Mutating an antibody against a viral metagenome peptidase, round by round

The target is a peptidase from a viral metagenome, and the binder is an antibody Fv, a heavy-chain and a light-chain variable domain. Every structure and every effect described here is computed by a model; none is measured, so whether any of these antibodies really binds is unknown.

Target sequence: MAKTTQQDFREFQKEFTKYVELFGLKGYSLFFGREEIDGGYAEIRVNVRDRVVTVVLNTEKHEKHFQTMRDCAKHEALHLLIARLEDLAKRRYVTPGDISEECEGIVEILEKSIP

Starting design: VH: QVQLKESGPGLVAPSQSLSITCTVSGFSLSTYDVNWVRQPPGKGLEWLGMIALEGDTSYNSALKSRLSISKDNSKSQVFLKMNSLHTDDTARYYCARERYSSLDYWGQGTTLTVSS VL: DIQMTQSPASLSASVGETVTITCRASGNLDGFLAWYQQKQGKSPQLLVYYAKNLADGVPSRFSGSGSGTQYSLKINSLQPEDFGSYYCQHNFDLPLTFGGGTKLEIK

Here is the predicted structure of the unmutated complex.
Amino acid sequence: MAKTTQQDFREFQKEFTKYVELFGLKGYSLFFGREEIDGGYAEIRVNVRDRVVTVVLNTEKHEKHFQTMRDCAKHEALHLLIARLEDLAKRRYVTPGDISEECEGIVEILEKSIP
Amino acid sequence: QVQLKESGPGLVAPSQSLSITCTVSGFSLSTYDVNWVRQPPGKGLEWLGMIALEGDTSYNSALKSRLSISKDNSKSQVFLKMNSLHTDDTARYYCARERYSSLDYWGQGTTLTVSS
Amino acid sequence: DIQMTQSPASLSASVGETVTITCRASGNLDGFLAWYQQKQGKSPQLLVYYAKNLADGVPSRFSGSGSGTQYSLKINSLQPEDFGSYYCQHNFDLPLTFGGGTKLEIK
Repeated sequence: MAKTTQQDFREFQKEFTKYVELFGLKGYSLFFGREEIDGGYAEIRVNVRDRVVTVVLNTEKHEKHFQTMRDCAKHEALHLLIARLEDLAKRRYVTPGDISEECEGIVEILEKSIP
Repeated sequence: QVQLKESGPGLVAPSQSLSITCTVSGFSLSTYDVNWVRQPPGKGLEWLGMIALEGDTSYNSALKSRLSISKDNSKSQVFLKMNSLHTDDTARYYCARERYSSLDYWGQGTTLTVSS
Repeated sequence: DIQMTQSPASLSASVGETVTITCRASGNLDGFLAWYQQKQGKSPQLLVYYAKNLADGVPSRFSGSGSGTQYSLKINSLQPEDFGSYYCQHNFDLPLTFGGGTKLEIK
């Protein structure tokens, strides 16, 4: 049973930090962990209101199919990018304007980030 | 509550070997990395090496040929061994837990004196 | 290996003053930098991790800042208990290295 290594974790942290910078998400306090999680390569746990995110790399490599630490970090950073939109969608009282405003914000970030 | 405690020989002759044991409690060595740091009298901190949760090790480049770090997860112990001691190795030796890319809990340290 | 240059090596200041300690790295750290306080005769204690996050129990008069190769620890409204030595440490790559330390003496 393969485990992620300390070197994998360092790469993951560096790549995630690069995407946070790229997406203008410096307002979040970042916490990095490595622990056993059920399935998958990584996850984030976001508190949008407090602007805190814990980014977790799985200690277990379940299998196989190569996915770089860069790919894992990018995937989780994209979840962070849309985290406020996801939070808005779960609220009992949200306006169509709130959704449109957040979507436009994400579009503007991506427009600047994609060559 | 997280605790680390170093235990070592105190006084050792030059050219001999050092063995220091770090006994931990309040956390598992299978989930946290542990680092070793030393401090010569009146001087700054010097990183010696680390052992990761998965067992991989890394060492200070200047001391690598003389250092060995190992652990026993079931006994909650981390071991530091250093060969070919010199008087410049006189220092206080610490073990520390790593979390969030920092050393959040330190032992009290144990003093090693290398003297003939 | 990344080398850490810490300045000043020693510093005297009065209670109530604001002081700043700086740390320069020989390579980019991406914010993977910690600050430690060591009072005489004691083990080091974590003050700041990830360049700017205060460890639990650290007073808000401490703050960390910086990016890339340049980092600072600021102590506002210096208190008598802040006397001691301060060290930066990077955790960007192995091996880890500490700065040379700053001895803070209260006038």

Residues are numbered sequentially along each chain. In its predicted pose, the starting design sits across a target helix (Q6 to E21), a neighboring strand (L30 to R34) and nearby loop residues. Heavy-chain E54 forms a salt bridge with target R34 and hydrogen-bonds to the backbone of Q6. Heavy-chain Y100 and light-chain Y49 and Y50 cover target F31, with Y100 and Y50 also reaching F32. Light-chain N91 and L94 meet R10, while light-chain F92 and D93 meet K14. Each round mutates the working design, the best version so far.

1. Take heavy-chain D33N/Y100H with light-chain F32D. D33 hydrogen-bonds to target Q6, Y100 lies against target F31 and F32, and light-chain F32 rests on Q13. Do these mutations compromise recognition of the target? Yes, severely, by prediction. The model finds no trustworthy pose, so the new contacts can't be read. One plausible reason is that light-chain F32D puts a charge where an aromatic ring was, but the three changes can't be separated. The working design stays as it was.

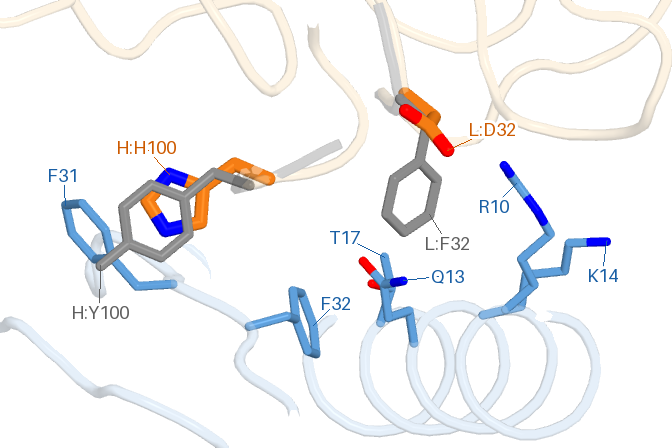
Heavy-chain Y100H and light-chain F32D, laid onto the earlier design's pose, near target Q13, F31 and F32; old side chains are gray, new ones orange and target residues blue. The close-ups each come from a single predicted structure, whose polar contacts are dashed; the text follows the consensus of the predictions, so the two can differ.

2. Now heavy-chain E98L with light-chain Y49F/F92L. E98 only grazes target R10, Y49 packs against F31, and F92 packs against K14. Does this variant bind more tightly than the working design? Yes, it is predicted to. F49 still covers F31, and L92 still covers K14 while its backbone gains a hydrogen bond to R10. L98 makes only light contact with Q6 and R10. The added bond may help, though the gain belongs to the trio. All three mutations are carried forward.

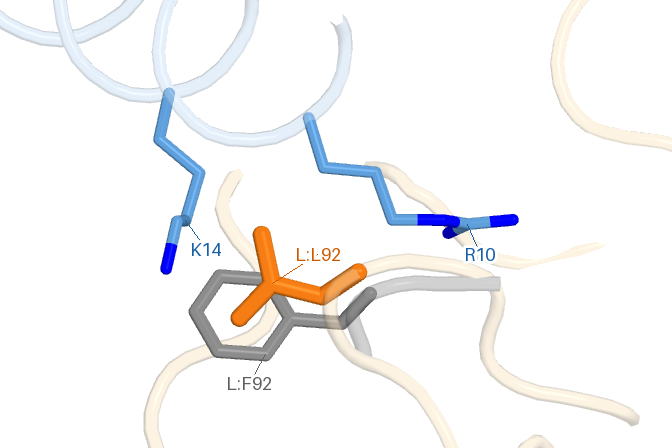
Light-chain F92L beside target R10 and K14.

3. Heavy-chain E54D/Y100H joins light-chain F49Y, which restores the starting tyrosine. E54 touches target K3 and T5 as well as bonding to Q6 and R34; Y100 and F49 both pack on F31. Rank this variant against the working design: which is expected to bind more strongly? The working design, by a wide margin. No reliable pose emerges for the variant. Histidine is more polar than tyrosine and may suit the phenylalanine surface less well, but nothing here isolates it. The mutations are dropped.

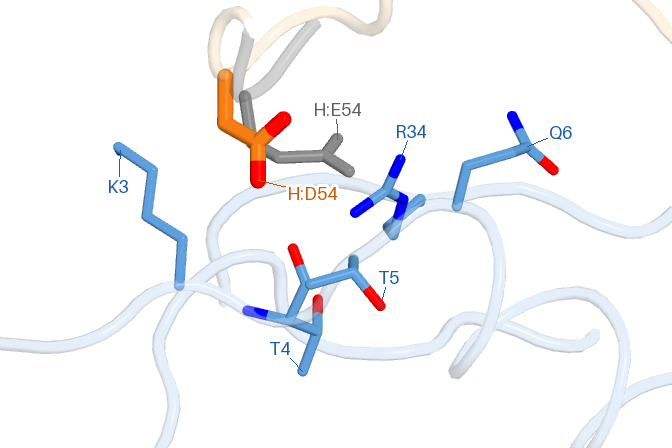
Heavy-chain E54D, laid onto the earlier design's pose, near target K3, T5, Q6 and R34.

4. Consider heavy-chain D56G with light-chain F32M/L92T. D56 brushes target T5, light-chain F32 packs on Q13 and target F32, and L92 covers K14 while its backbone bonds to R10. Are these mutations expected to enhance affinity or reduce it? To reduce it. M32 keeps its predecessor's contacts, but G56 has no lasting one and T92 merely skims R10 and K14. Heavy-chain D33 also loses its bond to Q6, while heavy-chain A52 now packs there. Threonine's smaller, more polar side chain may be part of the problem. The working design is unchanged.

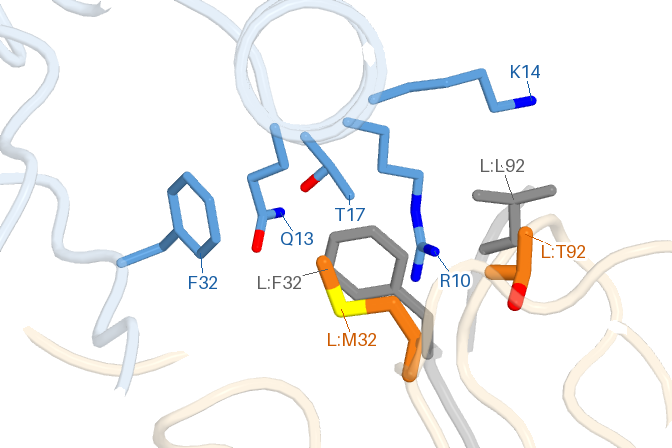
Light-chain F32M and L92T near target R10, Q13, K14 and F32.

5. A single mutation: light-chain D30W. D30 sits at the edge of the interface, just reaching target T17. Does the variant bind the target more tightly than the working design does? Yes, more tightly, according to the prediction. W30 spreads over K14, T17, K18 and E21. The likely reason is size: a broad aromatic side chain can cover the long side chains of this helix, which aspartate could not. With nothing else changed, the gain belongs to this mutation, and W30 joins the working design.

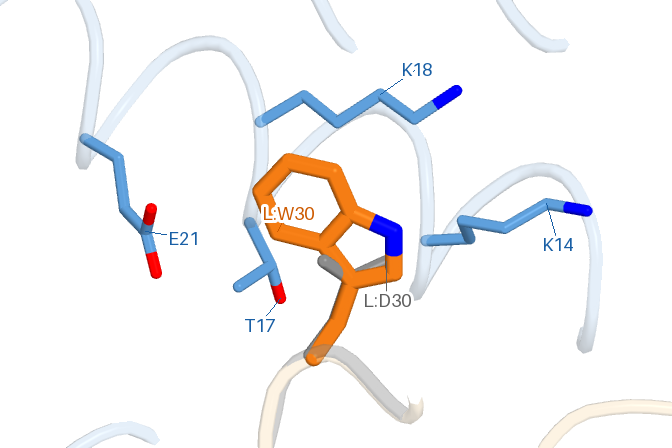
Light-chain D30W beside target K14, T17, K18 and E21.

6. Next comes heavy-chain L53F/E54D/L98E, the last restoring the starting glutamate. L53 packs on target R34, E54 holds K3, T5, Q6 and R34, and L98 lightly touches Q6 and R10. Weaker or stronger? Weaker, the model predicts. F53 adds contact with T59, and D54 keeps the salt bridge to R34 but gives up K3, T5 and Q6, perhaps because aspartate is shorter. Heavy-chain D56 picks up a bond to the Q6 backbone, yet contacts to F32, R10 and K14 disappear elsewhere. The blame is shared, and the working design stands.

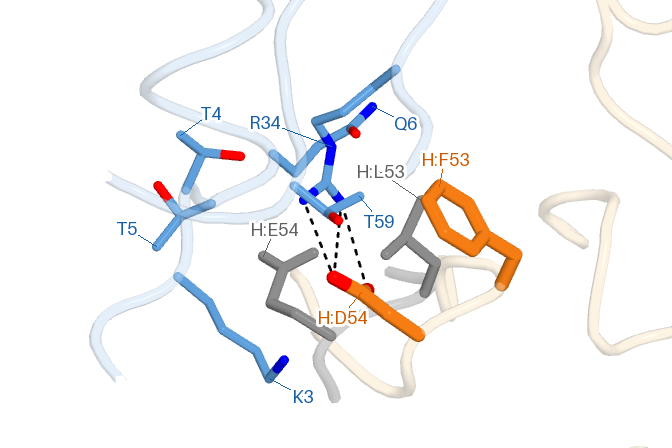
Heavy-chain L53F and E54D near target K3, T5, Q6, R34 and T59.

7. What about heavy-chain L98S alone? L98 has only slight contact with target Q6 and R10. Does swapping it compromise recognition? Yes, and the predicted loss is large. S98 has no lasting contact, and the damage spreads: light-chain Y50 loses F31 and its bond to the F32 backbone, and light-chain N91 loses its side-chain bond to R10. New contacts, including a salt bridge from heavy-chain D33 to R34, don't make up for it. Leucine's bulk may support the surrounding interface more than its own contacts suggest. L98 stays.

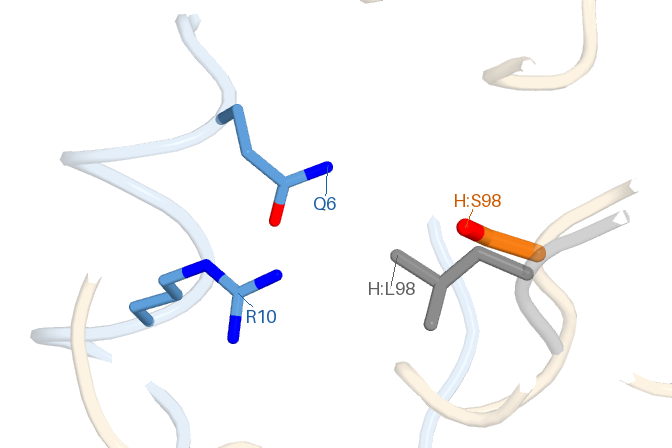
Heavy-chain L98S near target Q6 and R10.

8. Heavy-chain L53F/E54D returns, this time with light-chain L29I. L53 and E54 have the contacts already described, while L29 has no steady contact with the target. Does this variant bind more tightly than the working design? No; binding is predicted to be far weaker. The pose is too uncertain to show what replaced the old contacts. Leucine and isoleucine are similar in size and polarity, so chemistry alone offers no clear explanation. The working design is kept.

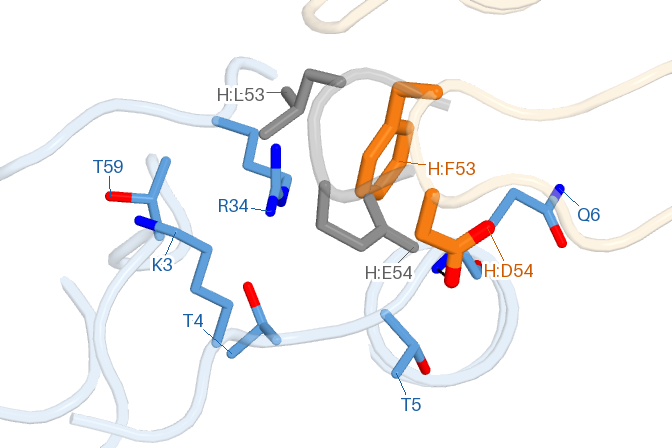
Heavy-chain L53F and E54D near target K3, T5, Q6, R34 and T59.

9. The same heavy-chain pair, L53F/E54D, is now joined by light-chain D93E. D93 forms a salt bridge with target K14. Which is predicted to bind more strongly, the variant or the working design? The working design, by far. F53 reaches R34 and T59, D54 keeps only its salt bridge to R34, and E93 leaves K14 for a faint touch on R10. Heavy-chain Y100 no longer packs on F32, and light-chain L92 loses its backbone bond to R10. Fewer anchors fit a weaker result, but no single mutation can be blamed. None is adopted.

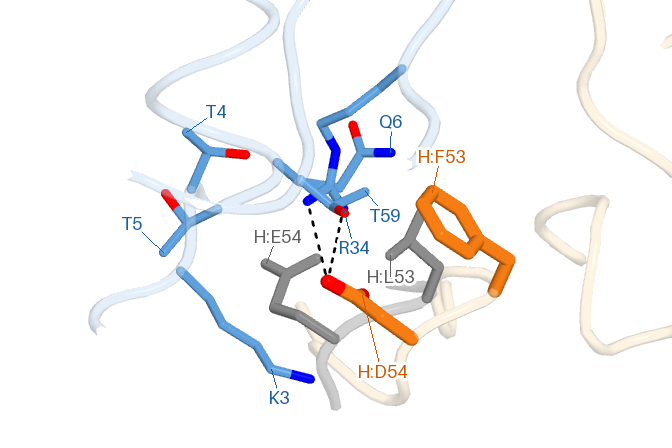
Heavy-chain L53F and E54D near target K3, T5, Q6, R34 and T59.

10. Heavy-chain S58N changes a residue in the second heavy-chain loop that has no steady contact with the target. Is it expected to enhance affinity or reduce it? Neither: the prediction is about the same. N58 also makes no steady contact, so exchanging one polar residue for another here has little to act on. The working design keeps S58.

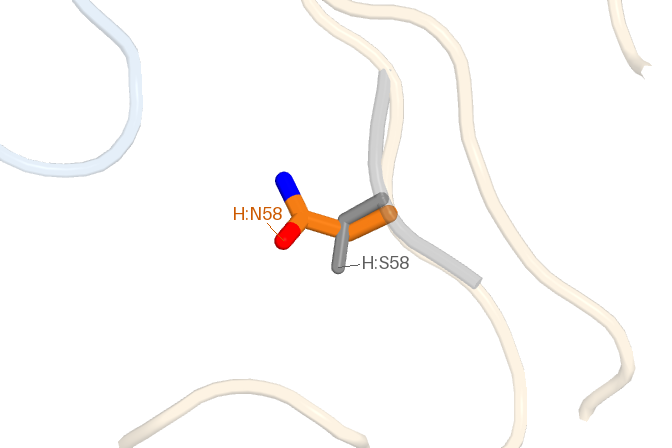
Heavy-chain S58N, with no target residue close enough to be drawn.

11. Heavy-chain L53F now stands by itself. L53 packs on target R34. Does the variant bind the target more tightly than the working design does? No, less tightly, the model expects. F53 covers both R34 and T59, which looks like a gain, but neighboring E54 no longer packs on K3. The larger ring may disturb its neighbor. Because this mutation is alone, its cost is clear, and it probably added to the losses when F53 appeared in company. L53 remains.

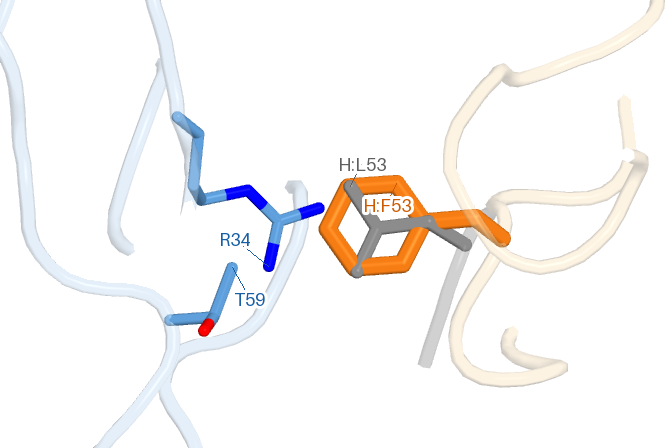
Heavy-chain L53F beside target R34 and T59.

12. Heavy-chain Y100F is combined with light-chain Y50P/L96F. Y100 packs on target F31 and F32; Y50 packs on both and bonds to the F32 backbone; L96 skims R10. Weaker or stronger? Much weaker, by prediction. F100 gains contact with G33 and T54, and F96 now packs on R10. But P50 loses F32 altogether, heavy-chain S101 loses its bond to Q13, and W30 lets go of K14 and K18. Proline can't replace tyrosine's ring or its hydrogen bond, a likely part of the cost. The working design holds.

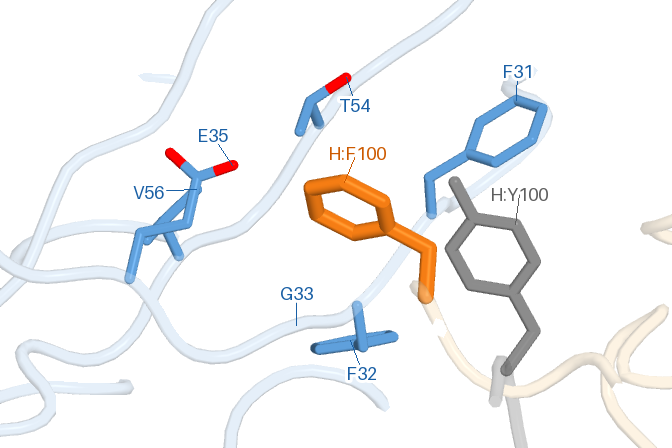
Heavy-chain Y100F near target F31, F32, G33 and T54.

13. Light-chain W30D/F49Y/L96F puts the starting residues back at 30 and 49. W30 covers target K14, T17, K18 and E21, F49 packs on F31, and L96 barely meets R10. Is recognition compromised? Yes, heavily, the model predicts. No dependable pose is available for reading new contacts. Losing tryptophan's broad surface probably contributes, since gaining it helped on its own; the shares of the other two are unknown. W30, F49 and L96 all stay.

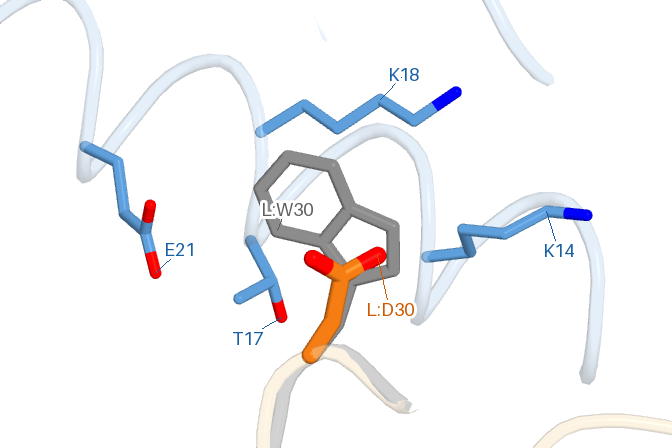
Light-chain W30D, laid onto the earlier design's pose, near target K14, T17, K18 and E21.

14. Heavy-chain Y100V/S101N is paired with light-chain F32V. Y100 packs on target F31 and F32, S101 hydrogen-bonds to Q13, and light-chain F32 packs on Q13 and target F32. Does the variant bind more tightly than the working design? No; it is predicted to be far weaker, with no pose clear enough to interpret. Two aromatic rings give way to small valines, which probably leaves the target's phenylalanines less covered. The effect can't be divided among the three, and none is kept.

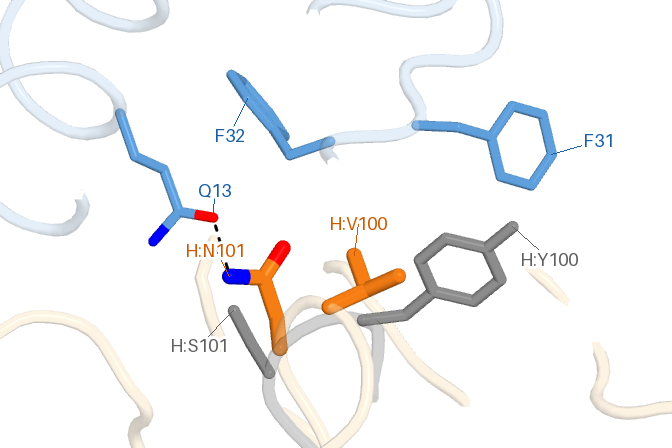
Heavy-chain Y100V and S101N near target Q13, F31 and F32.

15. Heavy-chain S101A comes with light-chain F32L/N91Q. S101 bonds to target Q13, light-chain F32 packs on Q13 and target F32, and N91 bonds to R10 through both backbone and side chain. Which should bind more strongly? The working design, by a large predicted margin. Q91 keeps both bonds, but A101 only grazes Q13 and L32 no longer covers target F32. Light-chain contacts from L92, D93 and L94 vanish too, although L96 now packs on R10. Alanine has no side-chain group to hydrogen-bond, one probable cost among several. The mutations are set aside.

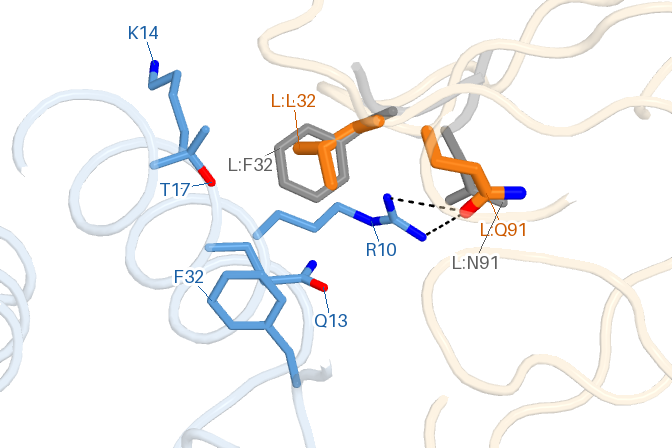
Light-chain F32L and N91Q near target R10, Q13, K14 and F32.

16. Light-chain D93E is tried without companions. D93 forms a salt bridge with target K14. Is the mutation expected to enhance affinity or reduce it? Neither; the two designs are predicted to be about equal. E93 gives up K14 and lightly touches R10 instead. The lost salt bridge would suggest a penalty, so the contacts don't explain the tie, though the negative charge is preserved. D93 stays in the working design.

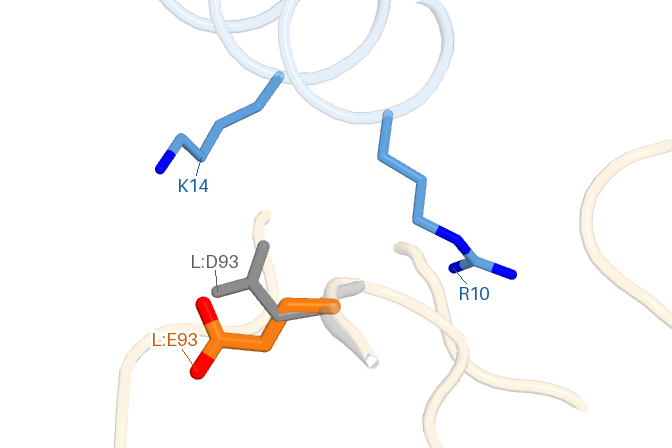
Light-chain D93E near target R10 and K14.

17. Heavy-chain S101Y is joined by light-chain L92D/L96D. S101 bonds to target Q13, L92 packs on K14 with a backbone bond to R10, and L96 just meets R10. Does this variant bind the target more tightly than the working design does? No, far less tightly, by prediction. Its pose is unreliable, so new contacts can't be named. Acids beside R10 and K14 might look attractive on charge alone, yet the combination fails; tyrosine's extra bulk at 101 may be one reason. Nothing is carried forward.

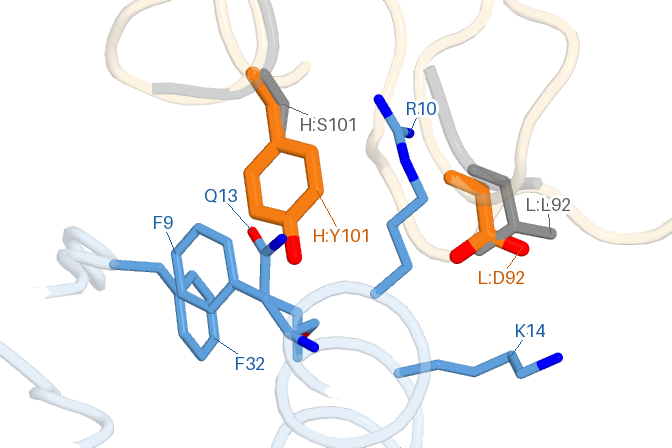
Heavy-chain S101Y and light-chain L92D, laid onto the earlier design's pose, near target R10, Q13 and K14.

18. Light-chain N91T concerns the residue that bonds to target R10 through both its backbone and its side chain. Weaker or stronger? Weaker, the model predicts. T91 keeps the backbone bond but loses the side-chain one, and light-chain L96 packing on R10 doesn't compensate. Threonine lacks asparagine's amide group, which probably accounts for the missing bond. N91 is retained.

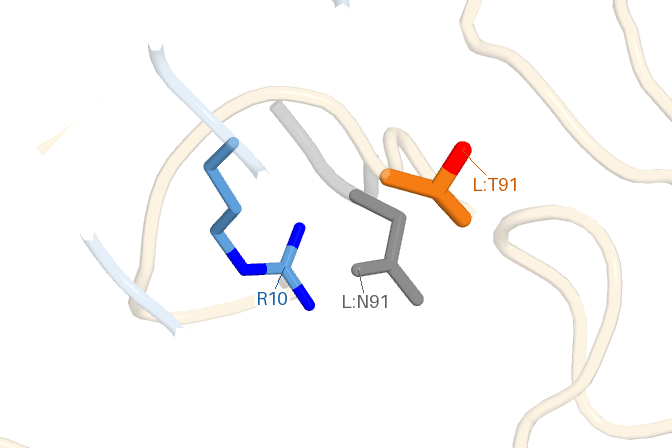
Light-chain N91T beside target R10.

The best design overall is therefore the working design left by round 5. It carries heavy-chain E98L and light-chain D30W/Y49F/F92L, and is predicted to bind far more strongly than the start.

Final design: VH: QVQLKESGPGLVAPSQSLSITCTVSGFSLSTYDVNWVRQPPGKGLEWLGMIALEGDTSYNSALKSRLSISKDNSKSQVFLKMNSLHTDDTARYYCARLRYSSLDYWGQGTTLTVSS VL: DIQMTQSPASLSASVGETVTITCRASGNLWGFLAWYQQKQGKSPQLLVFYAKNLADGVPSRFSGSGSGTQYSLKINSLQPEDFGSYYCQHNLDLPLTFGGGTKLEIK

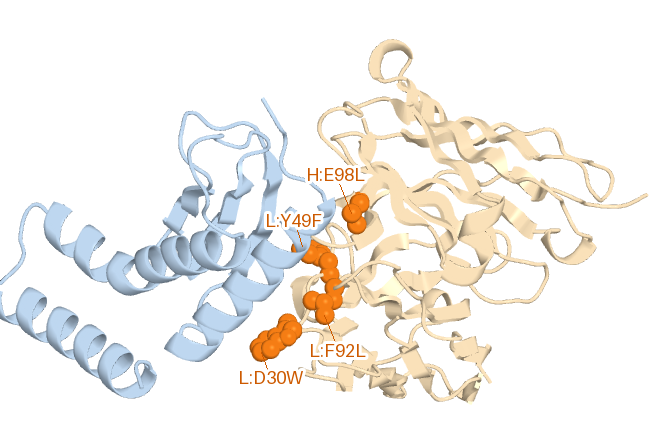
The whole final complex, with the target pale blue, the binder pale orange, and the side chains that differ from the start shown as orange spheres.

What does this target want from a binder? The predictions favor broad nonpolar cover over its phenylalanines and helix, with a few well-placed polar anchors. The clearest lesson is light-chain 30, where a large aromatic residue spans K14, T17, K18 and E21. Heavy-chain 98 favors leucine over serine, and heavy-chain 53 favors leucine over phenylalanine, even though phenylalanine touches more. Light-chain 91 favors asparagine, whose side chain holds R10. Light-chain 93 tolerates either acid, and heavy-chain 58 is indifferent to serine or asparagine.

Other lessons are less certain because mutations came together. Keeping aromatic residues at heavy-chain 100 and light-chain 32, 49 and 50 looks sensible for covering F31, F32 and Q13, as does leucine at light-chain 92. Glutamate at heavy-chain 54 and serine at heavy-chain 101 are also worth keeping, for R34 and Q6 and for Q13. What the predictions advise avoiding is trading these contacts for small, polar or charged substitutes, or counting a new contact as a gain before checking what its neighbors lose.